# Fitting a minibinder to legumin type B

How can a small helical protein cover a greasy surface while satisfying the polar groups scattered across it? This site on legumin type B, a seed storage protein of Vicia faba, mixes hydrophobic side chains with charged ones and with backbone groups that need hydrogen-bond partners.

Target sequence: GLEETICSLKIRENIAQPARADLYNPRAGSISTANSLTLPILRYLRLSAEYVRLYRNGIYAPHWNINANSLLYVIRGEGRVRIVNSQGNAVFDNKVRKGQLVVVPQNFVVAEQAGEEEGLEYLVFKTNDRAAVSHVQQVFRATPADVLANAFGLRQRQVTELKLSGNRGPLVHPQSQSQSN

Starting binder: MFDELILDRLLEVLSFKLDDSQDEELREIAEEIADMQNDAIENQEYFLSDEQTEEFLDKVGELVEILRKSNS

Predicted starting complex, target first:
């Protein structure tokens, strides 16, 4: 069927292997990408692919594509997807499940959280052969502490904690956010 | 695997020259997928319909078949 056709994709099967993940969090999941640097034919197609596996309750923290639109196809499990436009308004906030297809426009902020029973696995097709993603943690980490303190009315210690939490990367698990470790 | 085996396949693809007609077919399919995204965005439709999803999967299947032939 359609899933067997997608499963026969060498790109999907190759990028789904855990040892090949570009980003891995043992409690939250993995992200694997294919782009024109790793598969030159994609330059001609102007296409990148991304395979995301979120373990149960795993979260892909807020992020956005800076140079591509994306089609998100759910291949297994279920989860919640929230999409926010460039004016800060949520335009989509729904549960998604196997077989569903979602469009995320370029520069819209998206976050995904896997369900607690099966997790969430999805394939993303992006309209740029060198698609690039920015994450909210990168922004906070890179912004000077005094700017963040003034922008949010925070004390230096609070800003330091915020910036340090971003070093854990964009895949997080609710328990992995504990500071008691 | 995304290790040496994938690198070997990438090098094979670089050494293969796609048939000109297959090159244009691949690009046409990729542009149709991009058009689906643009149309949905213009209509503010973030959940695509079951019919659009089947169309998308059919186009992906076509890409896979052409790429499989090009790498054999």
């Amino acid at each position: 069927g359609l899933e067997e056709t997608i499963c026969s994709l060498k790109i999907r099967e190759n990028i789904a292997q855990p040892a090949r993940a570009d980003l891995y969090n043992p409690r939250a999941g993995s992200i694997s990408t294919a782009n024109s640097l790793t598969l030159p034919i994609l330059r001609y197609l102007r296409l990148s692919a991304e395979y995301v596996r979120l373990y149960r309750n795993g979260i892909y923290a807020p992020h956005w594509n800076i140079n591509a639109n994306s089609l998100l196809y759910v291949i297994r499990g279920e989860g919640r997807v929230r999409i926010v436009n460039s004016q800060g308004n949520a335009v989509f906030d729904n549960k998604v499940r196997k077989g569903q297809l979602v469009v995320v426009p370029q520069n819209f902020v998206v976050a995904e959280q896997a369900g607690e029973e099966e997790g969430l696995e999805y394939l993303v097709f992006k309209t740029n052969d060198r698609a690039a993603v920015s994450h909210v943690q990168q922004v906070f980490r890179a912004t000077p502490a005094d700017v963040l303190a003034n922008a949010f009315g925070l004390r230096q210690r609070q800003v330091t904690e915020l910036k340090l939490s971003g070093n854990r990367g964009p895949l997080v698990h609710p328990q992995s956010q504990s500071q008691s470790n | 695997m995304f290790d040496e085996l994938i690198l070997d396949r990438l090098l094979e693809v670089l050494s293969f020259k796609l048939d000109d007609s297959q090159d244009e077919e691949l690009r046409e399919i990729a542009e149709e997928i991009a058009d689906m995204q643009n149309d949905a965005i213009e209509n503010q439709e973030y959940f695509l319909s079951d019919e659009q999803t089947e169309e998308f999967l059919d186009k992906v299947g076509e890409l896979v078949e052409i790429l499989r032939k090009s790498n054999s």

All structures and outcomes here are computed predictions rather than measurements. Each trial edits the working design, the best binder so far, and is compared with it.

## Trial 1: A to S at position 30, L to I at position 57

Problem: Explain what these edits do to binding.

Solution: They are predicted to impair it and are dropped. Binder S30 keeps alanine's contact with target L45 and adds a hydrogen bond to its backbone, while I57, like leucine, rests on target Y73. The binder shifts and gains contacts elsewhere, so the contacts do not explain the setback.

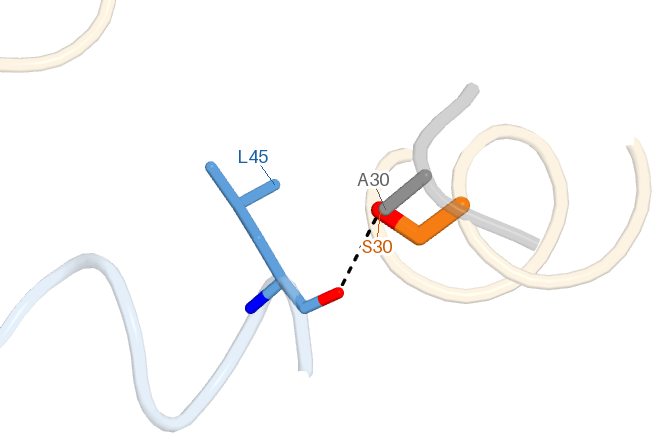
A to S at position 30 beside target L45, with the old side chain gray, the new one orange and target residues blue. Here and below, any dashes link polar atoms that lie close in one sampled model; the description keeps to bonds found in a majority of the models.

## Trial 2: A to E at position 30, L to S at position 48

Problem: Would you expect these edits to destabilise the complex?

Solution: Yes, it is likely destabilised severely, so neither is kept. Binder A30 lies against target L45, and loop residue L48 against target L101 and V103. The variant cannot be placed reliably, perhaps because charged or polar groups suit these greasy neighbours poorly.

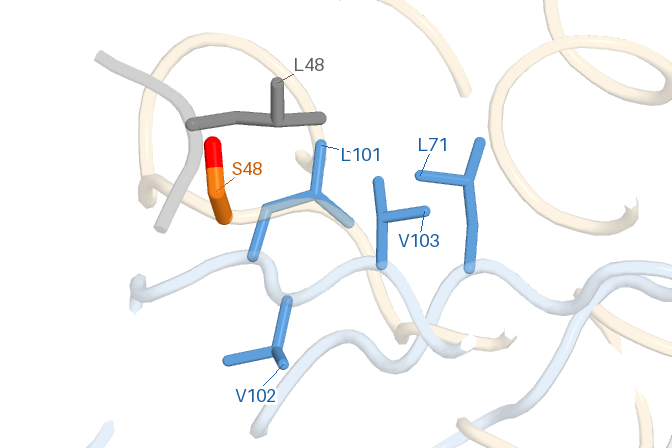
L to S at position 48, overlaid on the earlier pose, with target L101 and V103.

## Trial 3: I to L at position 6, V to I at position 60

Problem: How does this variant fare against the target?

Solution: It is predicted to fare about equally, and the working design stands. Binder position 6 makes no lasting contact either way, and I60 meets target F125 as valine does. Both edits preserve hydrophobic character.

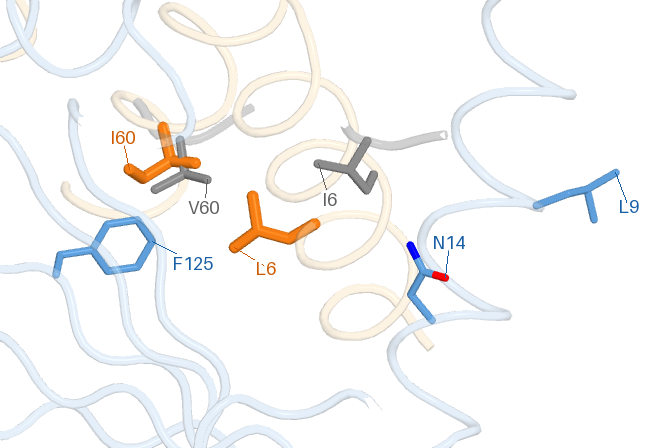
V to I at position 60 and I to L at position 6, with target L9, N14 and F125.

## Trial 4: N to S at position 38, F to Y at position 56

Problem: Does this variant improve binding?

Solution: No, it is a large predicted regression and is discarded. Binder N38 hydrogen-bonds to target N69, while F56, in the third helix, nestles among target L71, L101 and F125. The variant has no dependable placement. Burying tyrosine's hydroxyl may be costly, though neither edit is tested alone.

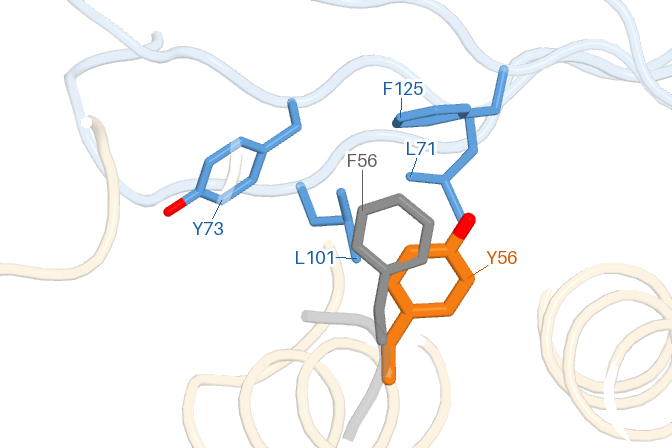
F to Y at position 56, with target L71, Y73, L101 and F125.

## Trial 5: L to D at position 26, Y to V at position 46

Problem: What do these edits do to binding?

Solution: They greatly impair predicted binding and are dropped. Binder L26 grazes target L45, while loop residue Y46 spreads across target V91, F92, P105 and F108. No trustworthy arrangement emerges for the variant. Valine may be too small for that patch, and aspartate's charge may also hurt.

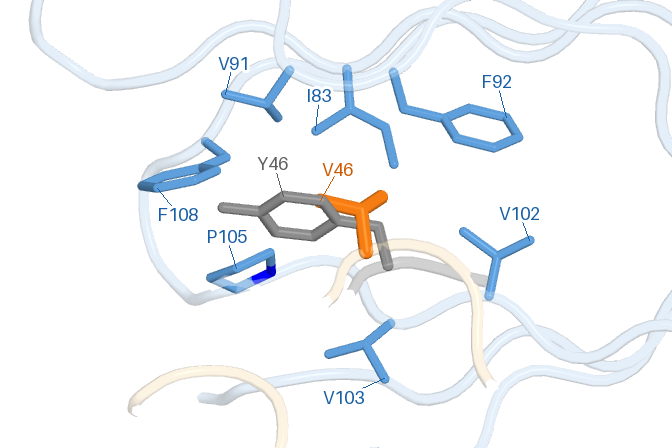
Y to V at position 46, with target V91, F92, P105 and F108.

## Trial 6: L to F at position 11, F to L at position 47

Problem: Would you expect this pair to destabilise the complex?

Solution: No, it is likely stabilised, and both edits enter the working design. In the binder's first helix, F11 reaches target I15, where leucine has no steady contact. Binder L47 retains target F92 and Q100 but gives up N94, V96 and V102. The new ring's reach may help, although the credit cannot be divided.

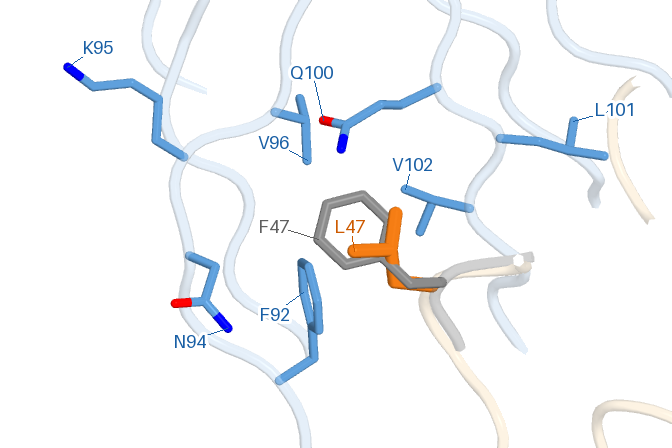
F to L at position 47, with target F92, N94, V96, Q100 and V102.

## Trial 7: D to E at position 23, I to A at position 41

Problem: Describe briefly how this variant compares with the working design.

Solution: It fares worse in the prediction and is set aside. Binder E23 loses aspartate's contact with target Y44. Binder A41 keeps target P105 but lacks isoleucine's reach to N69 and V103. Either loss of packing could matter.

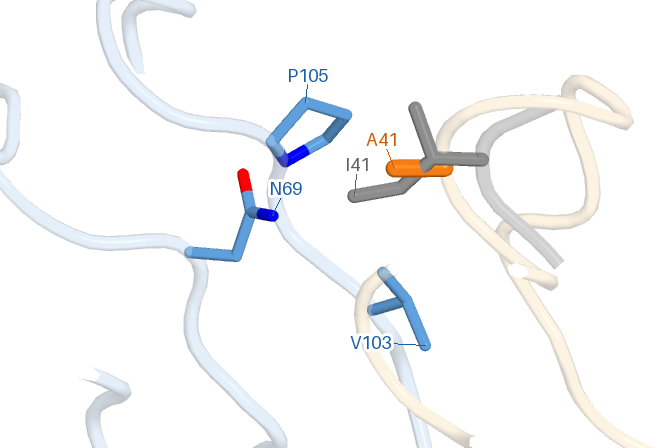
I to A at position 41, with target N69, V103 and P105.

## Trial 8: A to S at position 30, E to Y at position 31

Problem: Is this variant an improvement?

Solution: No, predicted binding is neither better nor worse, so neither edit stays. Binder S30 again hydrogen-bonds to the backbone of target L45, and the pose shifts. Binder Y31 trades glutamate's salt bridge with target R46 for a hydrogen bond and packing, possibly an even exchange.

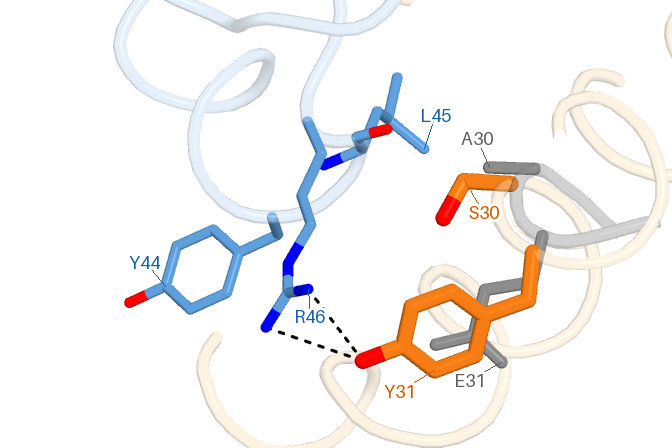
A to S at position 30 and E to Y at position 31, with target Y44, L45 and R46.

## Trial 9: E to D at position 45, F to Q at position 56

Problem: Explain how these edits affect binding.

Solution: They sharply impair modelled binding and are rejected. Binder E45 only brushes target V103, whereas F56 sits against target L71, L101 and F125. The variant's placement is uncertain. As with tyrosine, polarity at position 56 is a plausible but unproven cause.

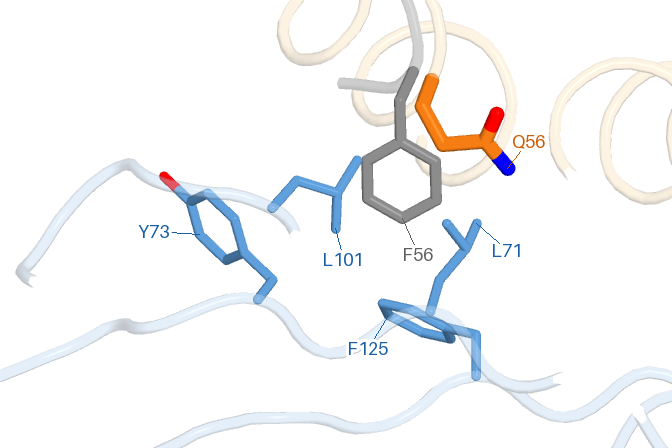
F to Q at position 56, with target L71, Y73, L101 and F125.

## Trial 10: L to N at position 26, L to E at position 48

Problem: Are these edits likely to destabilise the complex?

Solution: Yes, a large loss of stability is expected, and the working design stands. Asparagine replaces a binder leucine that skims target L45, and glutamate replaces one lying on target L101 and V103. No reliable pose results, perhaps because burying a charge there is expensive.

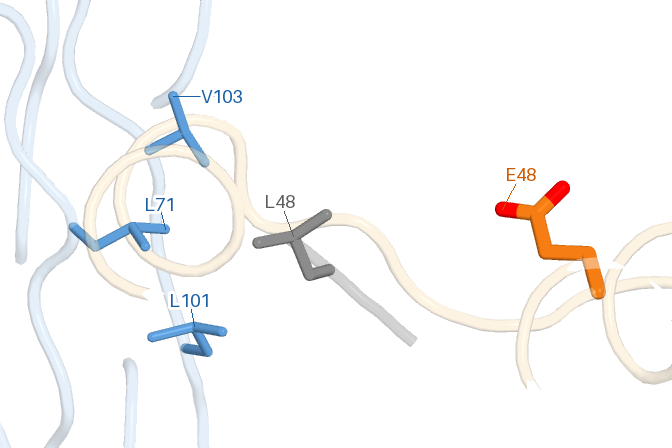
L to E at position 48, overlaid on the earlier pose, with target L71, L101 and V103.

## Trial 11: F to D at position 2, N to L at position 38

Problem: How does this variant fare beside the working design?

Solution: It is predicted to fare better, and both edits are carried forward. Binder D2 loses phenylalanine's faint contact with target Y73, and L38 merely brushes target N69, to which asparagine hydrogen-bonds. However, the pose shifts: binder E4 and D8 form salt bridges with target R12, and D8 meets target S8. The benefit may therefore be indirect.

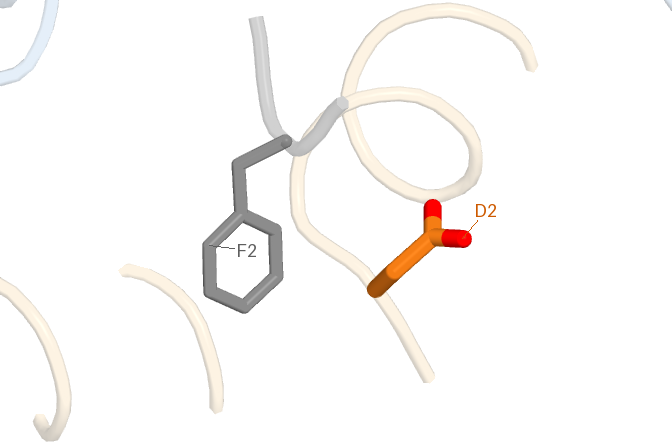
F to D at position 2, with the old binder overlaid on the new pose and no target residue near enough to draw.

## Trial 12: L to I at position 26, R to L at position 27

Problem: Does this pair improve binding?

Solution: No, it is a predicted regression and is dropped. Binder I26 sits more firmly on target L45, and L27 keeps target Y44 while removing a positive charge near target R46. Yet binder E4 and D8 lose their salt bridges to target R12, which may outweigh those local gains.

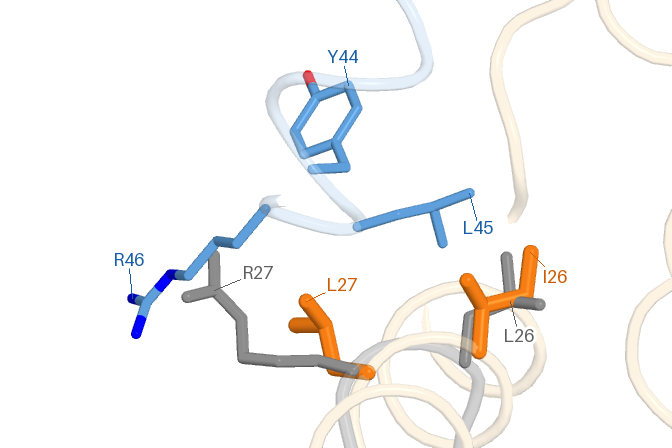
R to L at position 27 and L to I at position 26, with target Y44, L45 and R46.

## Trial 13: L to A at position 26, Y to Q at position 46

Problem: What happens to binding with these edits?

Solution: Predicted binding is greatly impaired, so neither is kept. Binder A26 still grazes target L45. Binder Q46 keeps the backbone hydrogen bond to target V103 and contacts with V91 and F92, gaining I83 but losing P105 and F108. The missing ring may be responsible, though contacts elsewhere also change, including loss of binder E4's salt bridge.

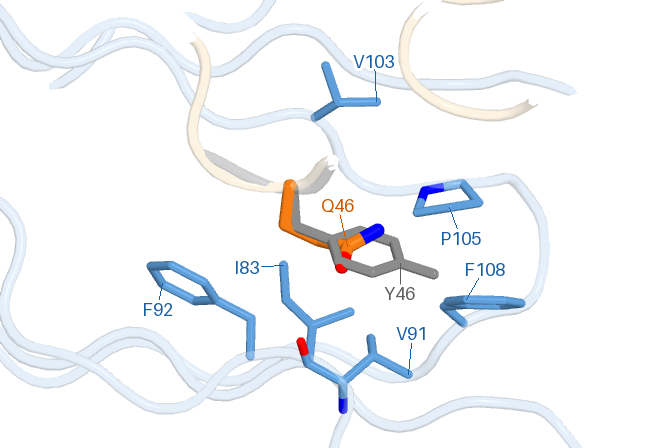
Y to Q at position 46, with target I83, V91, F92, V103, P105 and F108.

## Trial 14: S to N at position 15, F to M at position 16

Problem: Would you expect a less stable complex?

Solution: No, it is likely stabilised, and both edits join the working design. Where serine only skims target I11 and I15, binder N15 rests on I11 and hydrogen-bonds to target R20. Binder M16, like phenylalanine, hardly reaches target L39. The longer polar side chain at position 15 plausibly helps, as may new contacts from binder L18 and D20 to target I41 and P40.

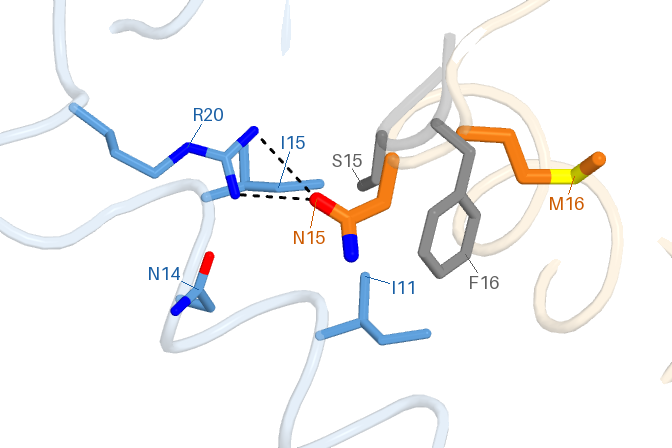
S to N at position 15 and F to M at position 16, with target I11, N14, I15 and R20.

## Trial 15: L to N at position 38, L to F at position 48

Problem: How does this variant fare?

Solution: It fares about equally in the prediction and is not adopted. Binder N38 regains its hydrogen bond to target N69. Binder F48 keeps leucine's backbone bond to target L101 and its packing against L101 and V103, and adds L71. A larger hydrophobic side chain appears tolerated here.

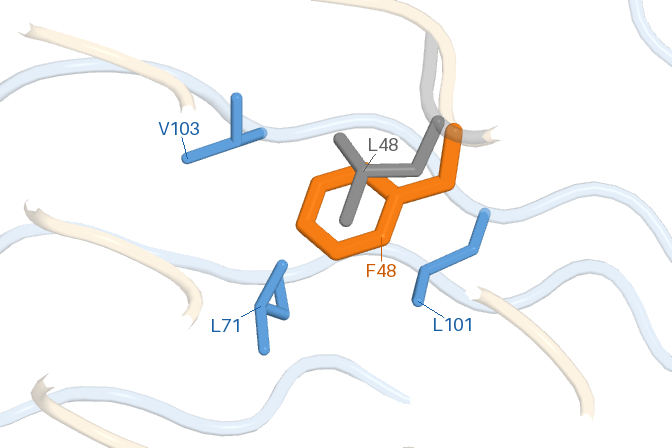
L to F at position 48, with target L71, L101 and V103.

## The resulting design

The best design carries D2, F11, N15, M16, L38 and L47, from trials 6, 11 and 14. It is predicted to bind far better than the start, with a confidently modelled interface.

Final sequence: MDDELILDRLFEVLNMKLDDSQDEELREIAEEIADMQLDAIENQEYLLSDEQTEEFLDKVGELVEILRKSNS

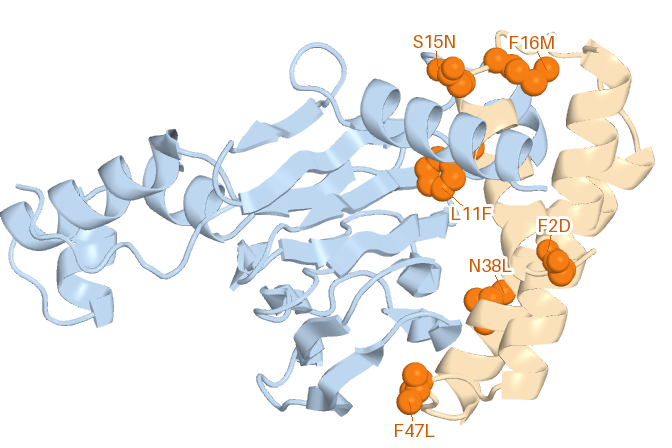
The whole final complex, with the target pale blue, the binder pale orange and side chains that differ from the start as orange spheres.

## What this target wants

The predictions favor hydrophobic coverage of the target's strands: an aromatic ring at binder position 46, leucine or phenylalanine at 48, phenylalanine at 56 and probably isoleucine's bulk at 41. Binder positions 46 and 48 also pair their backbones with target V103 and L101. Leucine suffices at binder position 47, and valine or isoleucine serves at 60.

Along the target's helices, they favor a binder with phenylalanine at 11, asparagine at 15 reaching target R20, and an acidic side chain at 8 facing target R12.

Because edits come in pairs, these preferences remain inferences. The predictions argue against small or polar replacements for the ring at binder position 46, and against added polarity at 48 or 56. Every variant replacing binder L26 also fares worse, so leucine is the safer choice there.